# Review of antibody Fv variants against an ArnR1-like protein

The starting design is an antibody Fv modelled against the helices and loops of an ArnR1-like winged helix-turn-helix domain-containing protein from Nitrososphaerota. All structures and binding outcomes here are computed, not measured.

Target: MIDDVSKAILRKLFYDNRIGKKHISLENLKTGFPSHLKGDVDKKLKKLVKENLILQHPTSYGPQYALNPQRVQEVIDILNDNK

Starting design: VH: QITLKESGPTLVKPTQTLTLTCSFSGFSLSTSNVPVGWIRQPPGKALEWLALIKGLDLKAHTTSLKTRLTISKDTSKNQVVLTMTNMDPVDTATYYCARIDREGDENKYGFDIWGQGTTVTVSS VL: ELVLTQPPSVSAAPGQKVTISCSGSSSKIRPDPVSWYQQLPGTAPKLLIYDANKRASGIPDRFSGSKSGTSATLGITGLQTGDEADYYCGTVSLSAGEYVFGGGTELTVL

Structure prediction before any mutation:
Amino acid sequence: MIDDVSKAILRKLFYDNRIGKKHISLENLKTGFPSHLKGDVDKKLKKLVKENLILQHPTSYGPQYALNPQRVQEVIDILNDNK
Amino acid sequence: QITLKESGPTLVKPTQTLTLTCSFSGFSLSTSNVPVGWIRQPPGKALEWLALIKGLDLKAHTTSLKTRLTISKDTSKNQVVLTMTNMDPVDTATYYCARIDREGDENKYGFDIWGQGTTVTVSS
Amino acid sequence: ELVLTQPPSVSAAPGQKVTISCSGSSSKIRPDPVSWYQQLPGTAPKLLIYDANKRASGIPDRFSGSKSGTSATLGITGLQTGDEADYYCGTVSLSAGEYVFGGGTELTVL
Repeated sequence: MIDDVSKAILRKLFYDNRIGKKHISLENLKTGFPSHLKGDVDKKLKKLVKENLILQHPTSYGPQYALNPQRVQEVIDILNDNK
Repeated sequence: QITLKESGPTLVKPTQTLTLTCSFSGFSLSTSNVPVGWIRQPPGKALEWLALIKGLDLKAHTTSLKTRLTISKDTSKNQVVLTMTNMDPVDTATYYCARIDREGDENKYGFDIWGQGTTVTVSS
Repeated sequence: ELVLTQPPSVSAAPGQKVTISCSGSSSKIRPDPVSWYQQLPGTAPKLLIYDANKRASGIPDRFSGSKSGTSATLGITGLQTGDEADYYCGTVSLSAGEYVFGGGTELTVL
């Protein structure tokens, strides 16, 4: 069962069209999260990268992130689970 | 100029199914992945969000009505469709469709363009 | 579940300032990101503010938003009679994917 912070990260990446080569910085990814949840974003993001749902892309100004295009249908199924 | 327009019946009998269509002009659902939602407003009352659809068939529905609501899109007709089953007089309202515009990396989750609304009366 | 609470009405004279509050319930989910809408009589809502403090395109700078702790605030300065409307806050739960509106605030300009 995926937790609420992880769902919020996946939903933001999906809503912001950050799939495959369309990356977002950590700073911009955290934008719009409730203040009480920003502390957990780093930890959950690391876990989602380890699980290969999110791809980490190195850049000259730090890592950036996008949904794994090979796993987008799984992300949709997770977010549509509304149950 | 982007516009949204709701269409559908203005009078529905109790227990019938309401089908509403949101048509887009100046904007293509096939080339854009912006979220589109439905909101209703009973006479003299507050706005109530009903449902949202985005891109690759990601959907959300207000919990209290989710068994009665279906949202879908038809990109070939540039339309989003809402159906609501088992209509009741308390569902009498103005129904709006609206979209959420995305800009770059900005965290924009507000409905920035609304249709004019369509008033649906549910009467025995 | 998230409930957004607004005062039912506020009033002020032309040229003055008014603020409208939007408070989340005691739930763990706060109203962030927050949007504000103006609904003039007989019209569809119009987006004023998104992400708590960013103005939508074409909105004059006398409309402002802020967020502090459990609440968000819409500020309107230089009140005009054309500002008489209902004002709604709204927010999205990124974890649940649900959107919620506040109960609305009727602004009267006297």

H: and L: mark the binder's heavy and light chains, and target residues have no prefix. Numbering runs sequentially along each chain.

In CDR-H2, H:L52, H:K54, H:L56 and H:L58 together cover F14, Y15, I76 and L79, while the loop's backbone hydrogen-bonds to N80. CDR-H3 meets Y15, D16 and R18. CDR-L3 rests on D4 and A8, with backbone hydrogen bonds to R11. Each design is compared with its parent, the best design up to that point.

Design 1. L:G97A is predicted to weaken binding greatly. The CDR-L3 glycine only grazes R11 and Y15, yet with alanine the binder cannot be placed reliably. The loop may need a backbone shape or close fit that glycine allows. The starting design remains the parent.

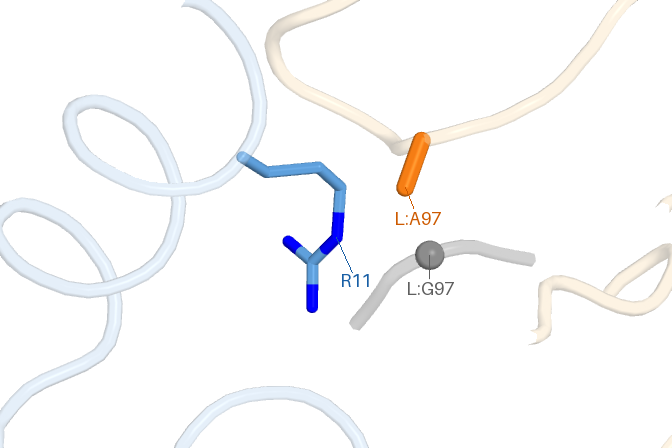
L:G97A beside R11, with the old side chain gray, the new one orange and target residues blue. In every panel, a dashed line is a polar contact in that particular model; the description keeps to bonds found in a majority of the models.

Design 2. The H:N107L/L:R30S variant should bind more tightly than the parent. In CDR-H3, an asparagine that skims K12 becomes a leucine lying against Y15, although H:L52 leaves that ring. In CDR-L1, an arginine without a steady partner becomes a serine just reaching P34. Nonpolar cover for Y15 may help, but neither change is tested alone. Both are carried forward.

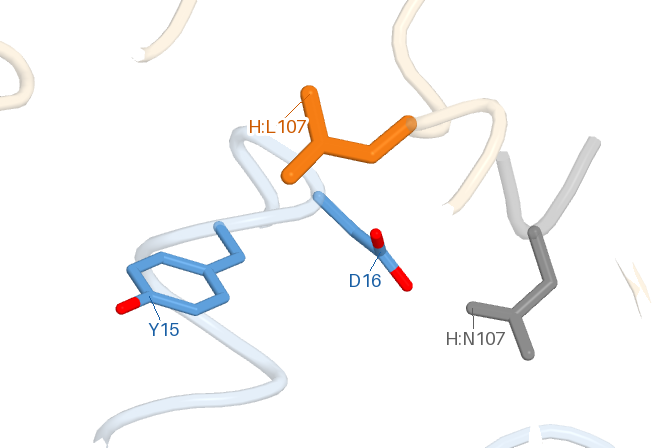
H:N107L with Y15 and D16, the old binder overlaid on the new pose.

Design 3. The modelled interface of H:Y109L/L:L94Q is far worse than the parent's. H:Y109 in CDR-H3 lies on Y15 and hydrogen-bonds to D16, while L:L94 in CDR-L3 contacts A8 and K12. The variant has no dependable pose. Losing the ring and hydroxyl, making the leucine site polar, or both could be responsible. Neither change is kept.

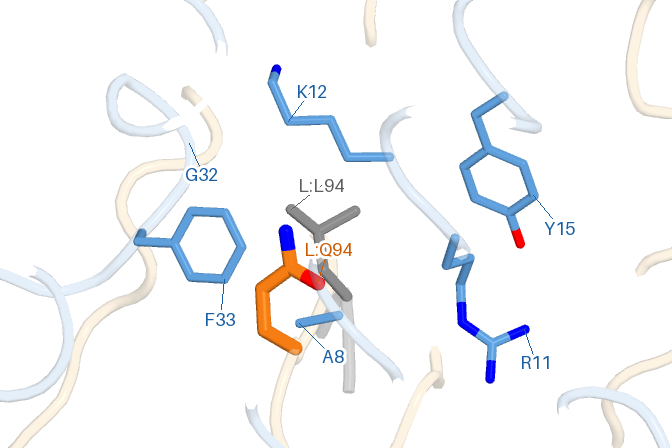
L:L94Q overlaid on the parent's pose, with A8, R11, K12, Y15, G32 and F33.

Design 4. With H:K54F, predicted affinity rises sharply. The CDR-H2 lysine lies against F14 and Y15 and hydrogen-bonds to N17 and the F14 backbone. Phenylalanine gives up those bonds but keeps both aromatic neighbours, and H:L58 gains I76. A nonpolar ring probably suits this patch better than a charge that must shed water. This becomes the parent.

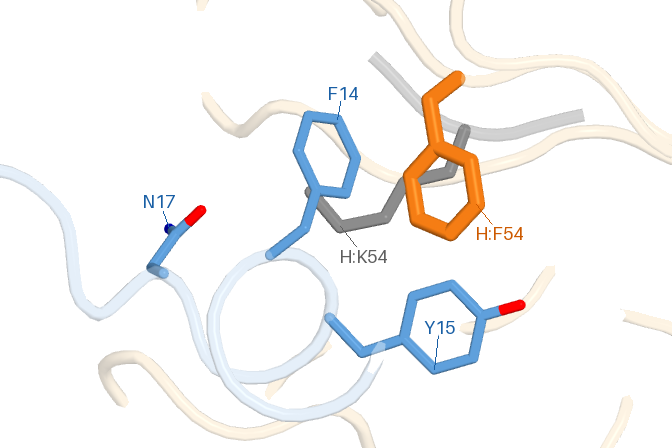
H:K54F with F14, Y15 and N17.

Design 5. H:L58V/L:S30G gives a predicted loss of affinity. The shorter CDR-H2 side chain retains F14, I76 and L79 but no longer reaches Y15, and heavy-chain contacts with K83 disappear. In CDR-L1, glycine brushes P34 where serine has no steady contact. Less cover on Y15 or a looser light-chain loop could explain the result, and the pair is dropped.

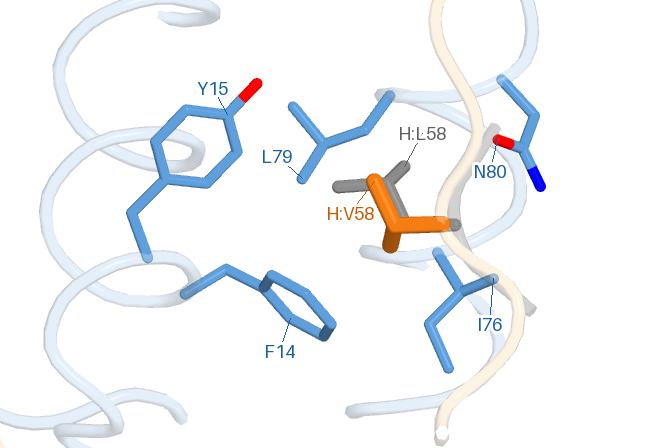
H:L58V with F14, Y15, I76, L79 and N80.

Design 6. H:L56V is predicted to weaken binding. Valine keeps this CDR-H2 position on F14 and adds I76, so the local contacts do not explain the loss. Farther away, L:I29 leaves V5 and L37, and L:S95 loses its backbone bond to R11, suggesting a shift of the whole Fv. Leucine stays.

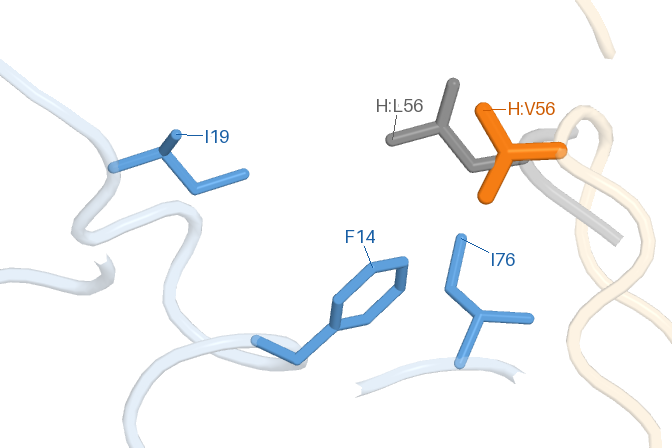
H:L56V with F14, I19 and I76.

Design 7. The L:S95R variant should bind about as well as the parent. Arginine preserves the CDR-L3 backbone bond to R11 and reaches L37. Nearby, L:P31 gains F33 and P34, while L:I29 loses V5, F33 and L37. These exchanges may cancel out, and the change is not adopted.

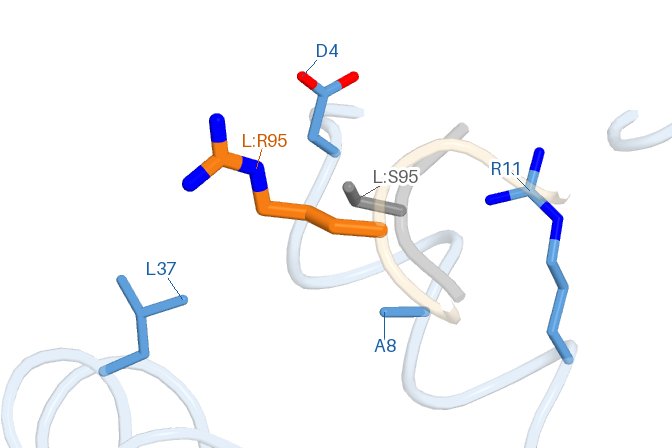
L:S95R with D4, A8, R11 and L37.

Design 8. The computed interface of H:F54Y is much worse than the parent's. Tyrosine still meets F14 and Y15 and adds a hydrogen bond to the Y15 backbone. However, H:L56 loses F14, H:L58 loses I76 and H:H61 loses K83. Accommodating the hydroxyl seems to displace the rest of CDR-H2, so phenylalanine stays.

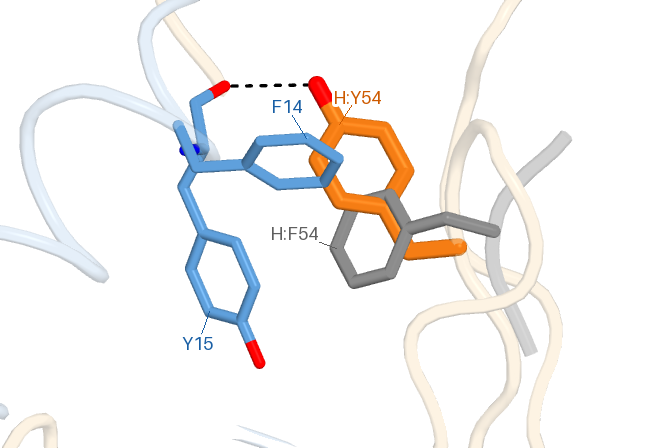
H:F54Y with F14 and Y15.

Design 9. With H:D57L, predicted affinity falls. Both residues bond to N80 through their backbone, but the neighbouring H:L56, H:L58 and H:H61 lose the same contacts as in design 8. Aspartate may support the shape of CDR-H2 without its side chain holding the target. The parent stands.

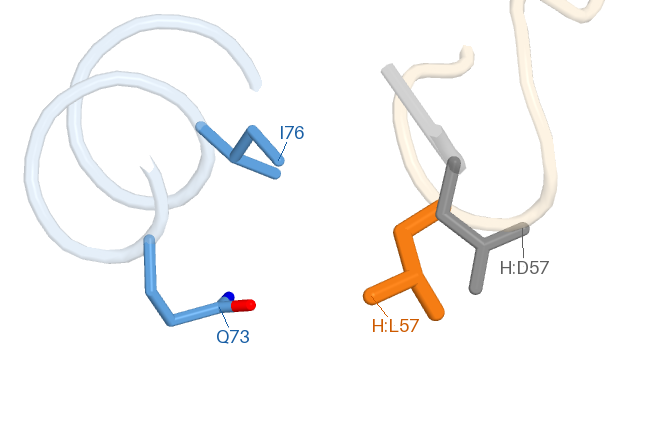
H:D57L with Q73 and I76.

Design 10. L:P33L gives a predicted gain in affinity. The CDR-L1 proline has no lasting target contact, whereas leucine lies against T31 and G32. L:S30 also settles on G32, although L:I29 leaves V5 and F33. Glycine leaves the target backbone accessible, and the longer leucine plausibly covers it. The change is carried forward.

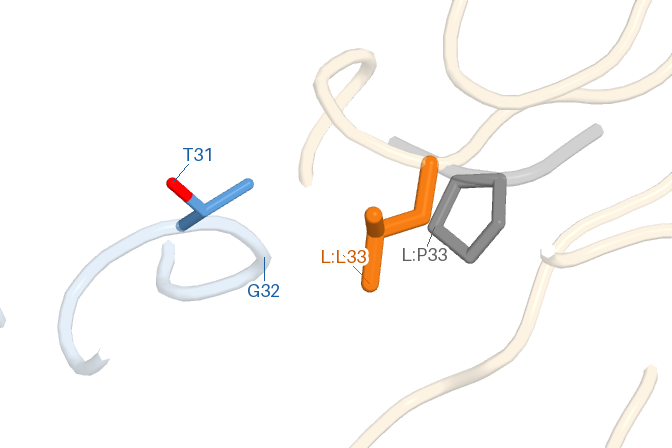
L:P33L with T31 and G32.

Design 11. L:V92I is predicted to leave binding essentially unchanged. The extra carbon turns a glancing CDR-L3 contact with Y15 into closer packing. The heavy chain already surrounds that ring, so there may be little left to gain. Valine is retained.

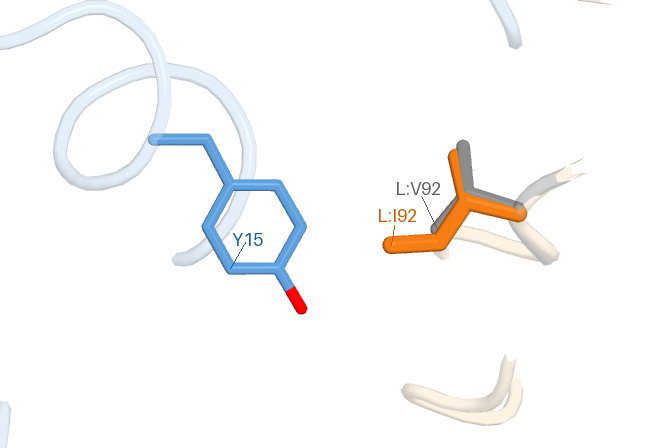
L:V92I with Y15.

Design 12. The L:S30N variant should bind less tightly than the parent. Serine now fits against G32, F33 and P34. Asparagine hydrogen-bonds to the G32 backbone but loses F33 and P34, while L:D32 loses its salt bridge to K38 and L:L33 leaves T31. The larger amide probably disturbs the seating of CDR-L1, and serine stays.

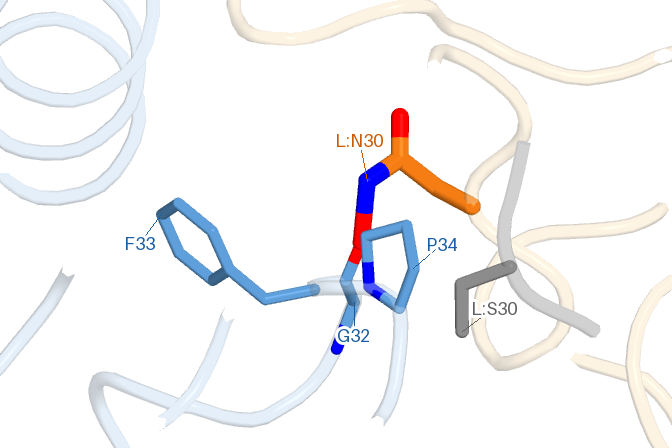
L:S30N with G32, F33 and P34.

Design 13. The modelled interface of L:D32N is worse than the parent's. This CDR-L1 aspartate contacts T31 and G32, bonds to the G32 backbone and pairs with K38. Asparagine holds only T31, bonding to its backbone. Since the two side chains are similar in size, the lost charge is the likely cause. Aspartate is kept.

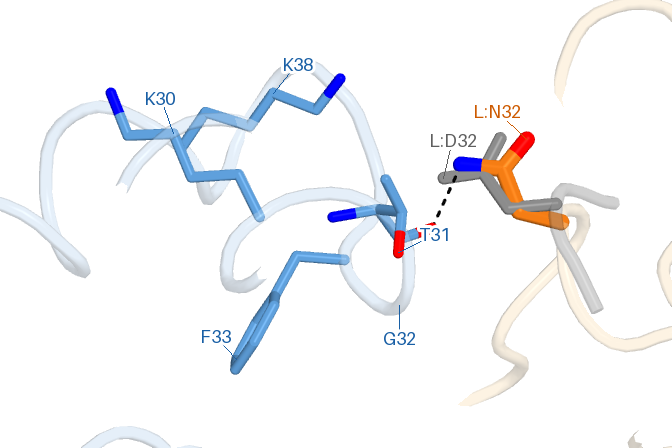
L:D32N with K30, T31, G32, F33 and K38.

Design 14. With L:S26Y, predicted affinity roughly matches the parent's. Serine and tyrosine alike only skim P34 and H36. This CDR-L1 position appears too peripheral for a large ring to add useful packing, and the parent is unchanged.

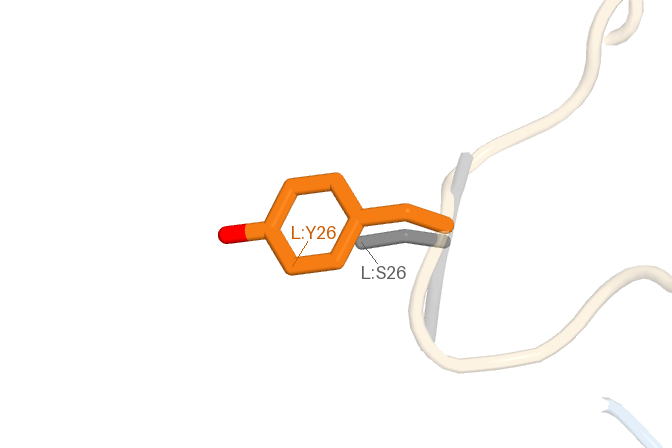
L:S26Y, with no target residue near enough to be drawn.

Design 15. L:S95I gives a predicted gain in affinity. Serine offers only its backbone bond to R11. Isoleucine keeps that bond and nestles among V5, F33, P34 and L37, although L:L94 leaves A8. A branched hydrocarbon seems to fit this nonpolar cluster better than the charged arginine of design 7, which reaches only L37 in an earlier parent. The change is adopted.

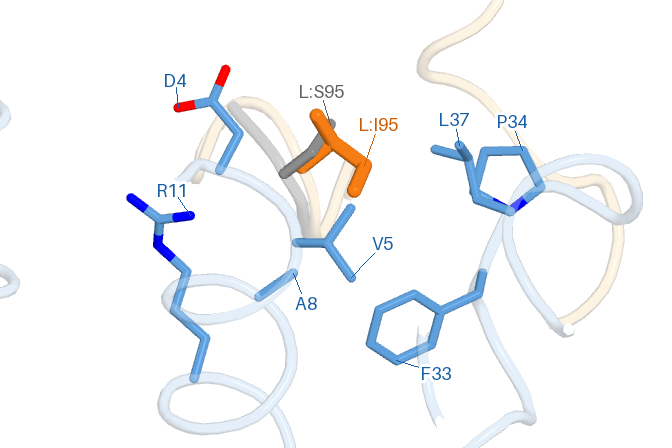
L:S95I with D4, V5, A8, R11, F33, P34 and L37.

Design 16. H:D105R is predicted to leave binding about the same. Both residues lie against N17 and K22, but arginine replaces a CDR-H3 salt bridge to K22 with neighbouring positive charges. The contacts do not explain this tolerance, though exposure to water could soften both interactions. Aspartate stays.

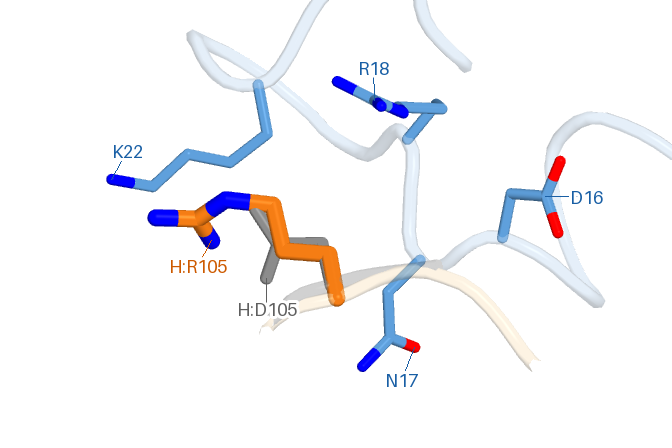
H:D105R with D16, N17, R18 and K22.

The best of the series is design 15, which carries H:K54F/H:N107L/L:R30S/L:P33L/L:S95I. It is predicted to bind far better than the starting design, and its interface is modelled with confidence.

Final design: VH: QITLKESGPTLVKPTQTLTLTCSFSGFSLSTSNVPVGWIRQPPGKALEWLALIFGLDLKAHTTSLKTRLTISKDTSKNQVVLTMTNMDPVDTATYYCARIDREGDELKYGFDIWGQGTTVTVSS VL: ELVLTQPPSVSAAPGQKVTISCSGSSSKISPDLVSWYQQLPGTAPKLLIYDANKRASGIPDRFSGSKSGTSATLGITGLQTGDEADYYCGTVSLIAGEYVFGGGTELTVL

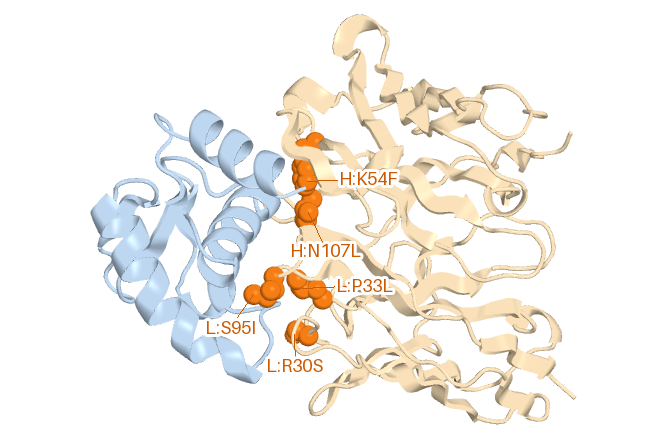
The final complex, with the target pale blue, the binder pale orange and side chains that differ from the start as orange spheres.

The predictions favor nonpolar cover on two target patches. The first comprises F14, Y15 and nearby L79. It is best served by phenylalanine at H:54 and leucine at H:56. Leucines at H:58 and H:107 and tyrosine at H:109 complete the cover, though their evidence comes from paired changes. The second comprises V5, F33, P34 and L37 and favors isoleucine at L:95, with the backbones of L:94 and L:95 bonded to R11.

Along T31 and G32, the models prefer leucine at L:33, a small serine at L:30, and a negative charge at L:32 facing K38. They also favor keeping L:G97 and H:D57, probably for loop shape.

The predictions argue against a charge or hydroxyl at H:54, a shorter side chain at H:56, and amides at L:30 or L:32. Extra bulk at L:26 or L:92 and charge reversal at H:105 bring no expected benefit. At both H:54 and L:30, the models favor intact packing over an added hydrogen bond.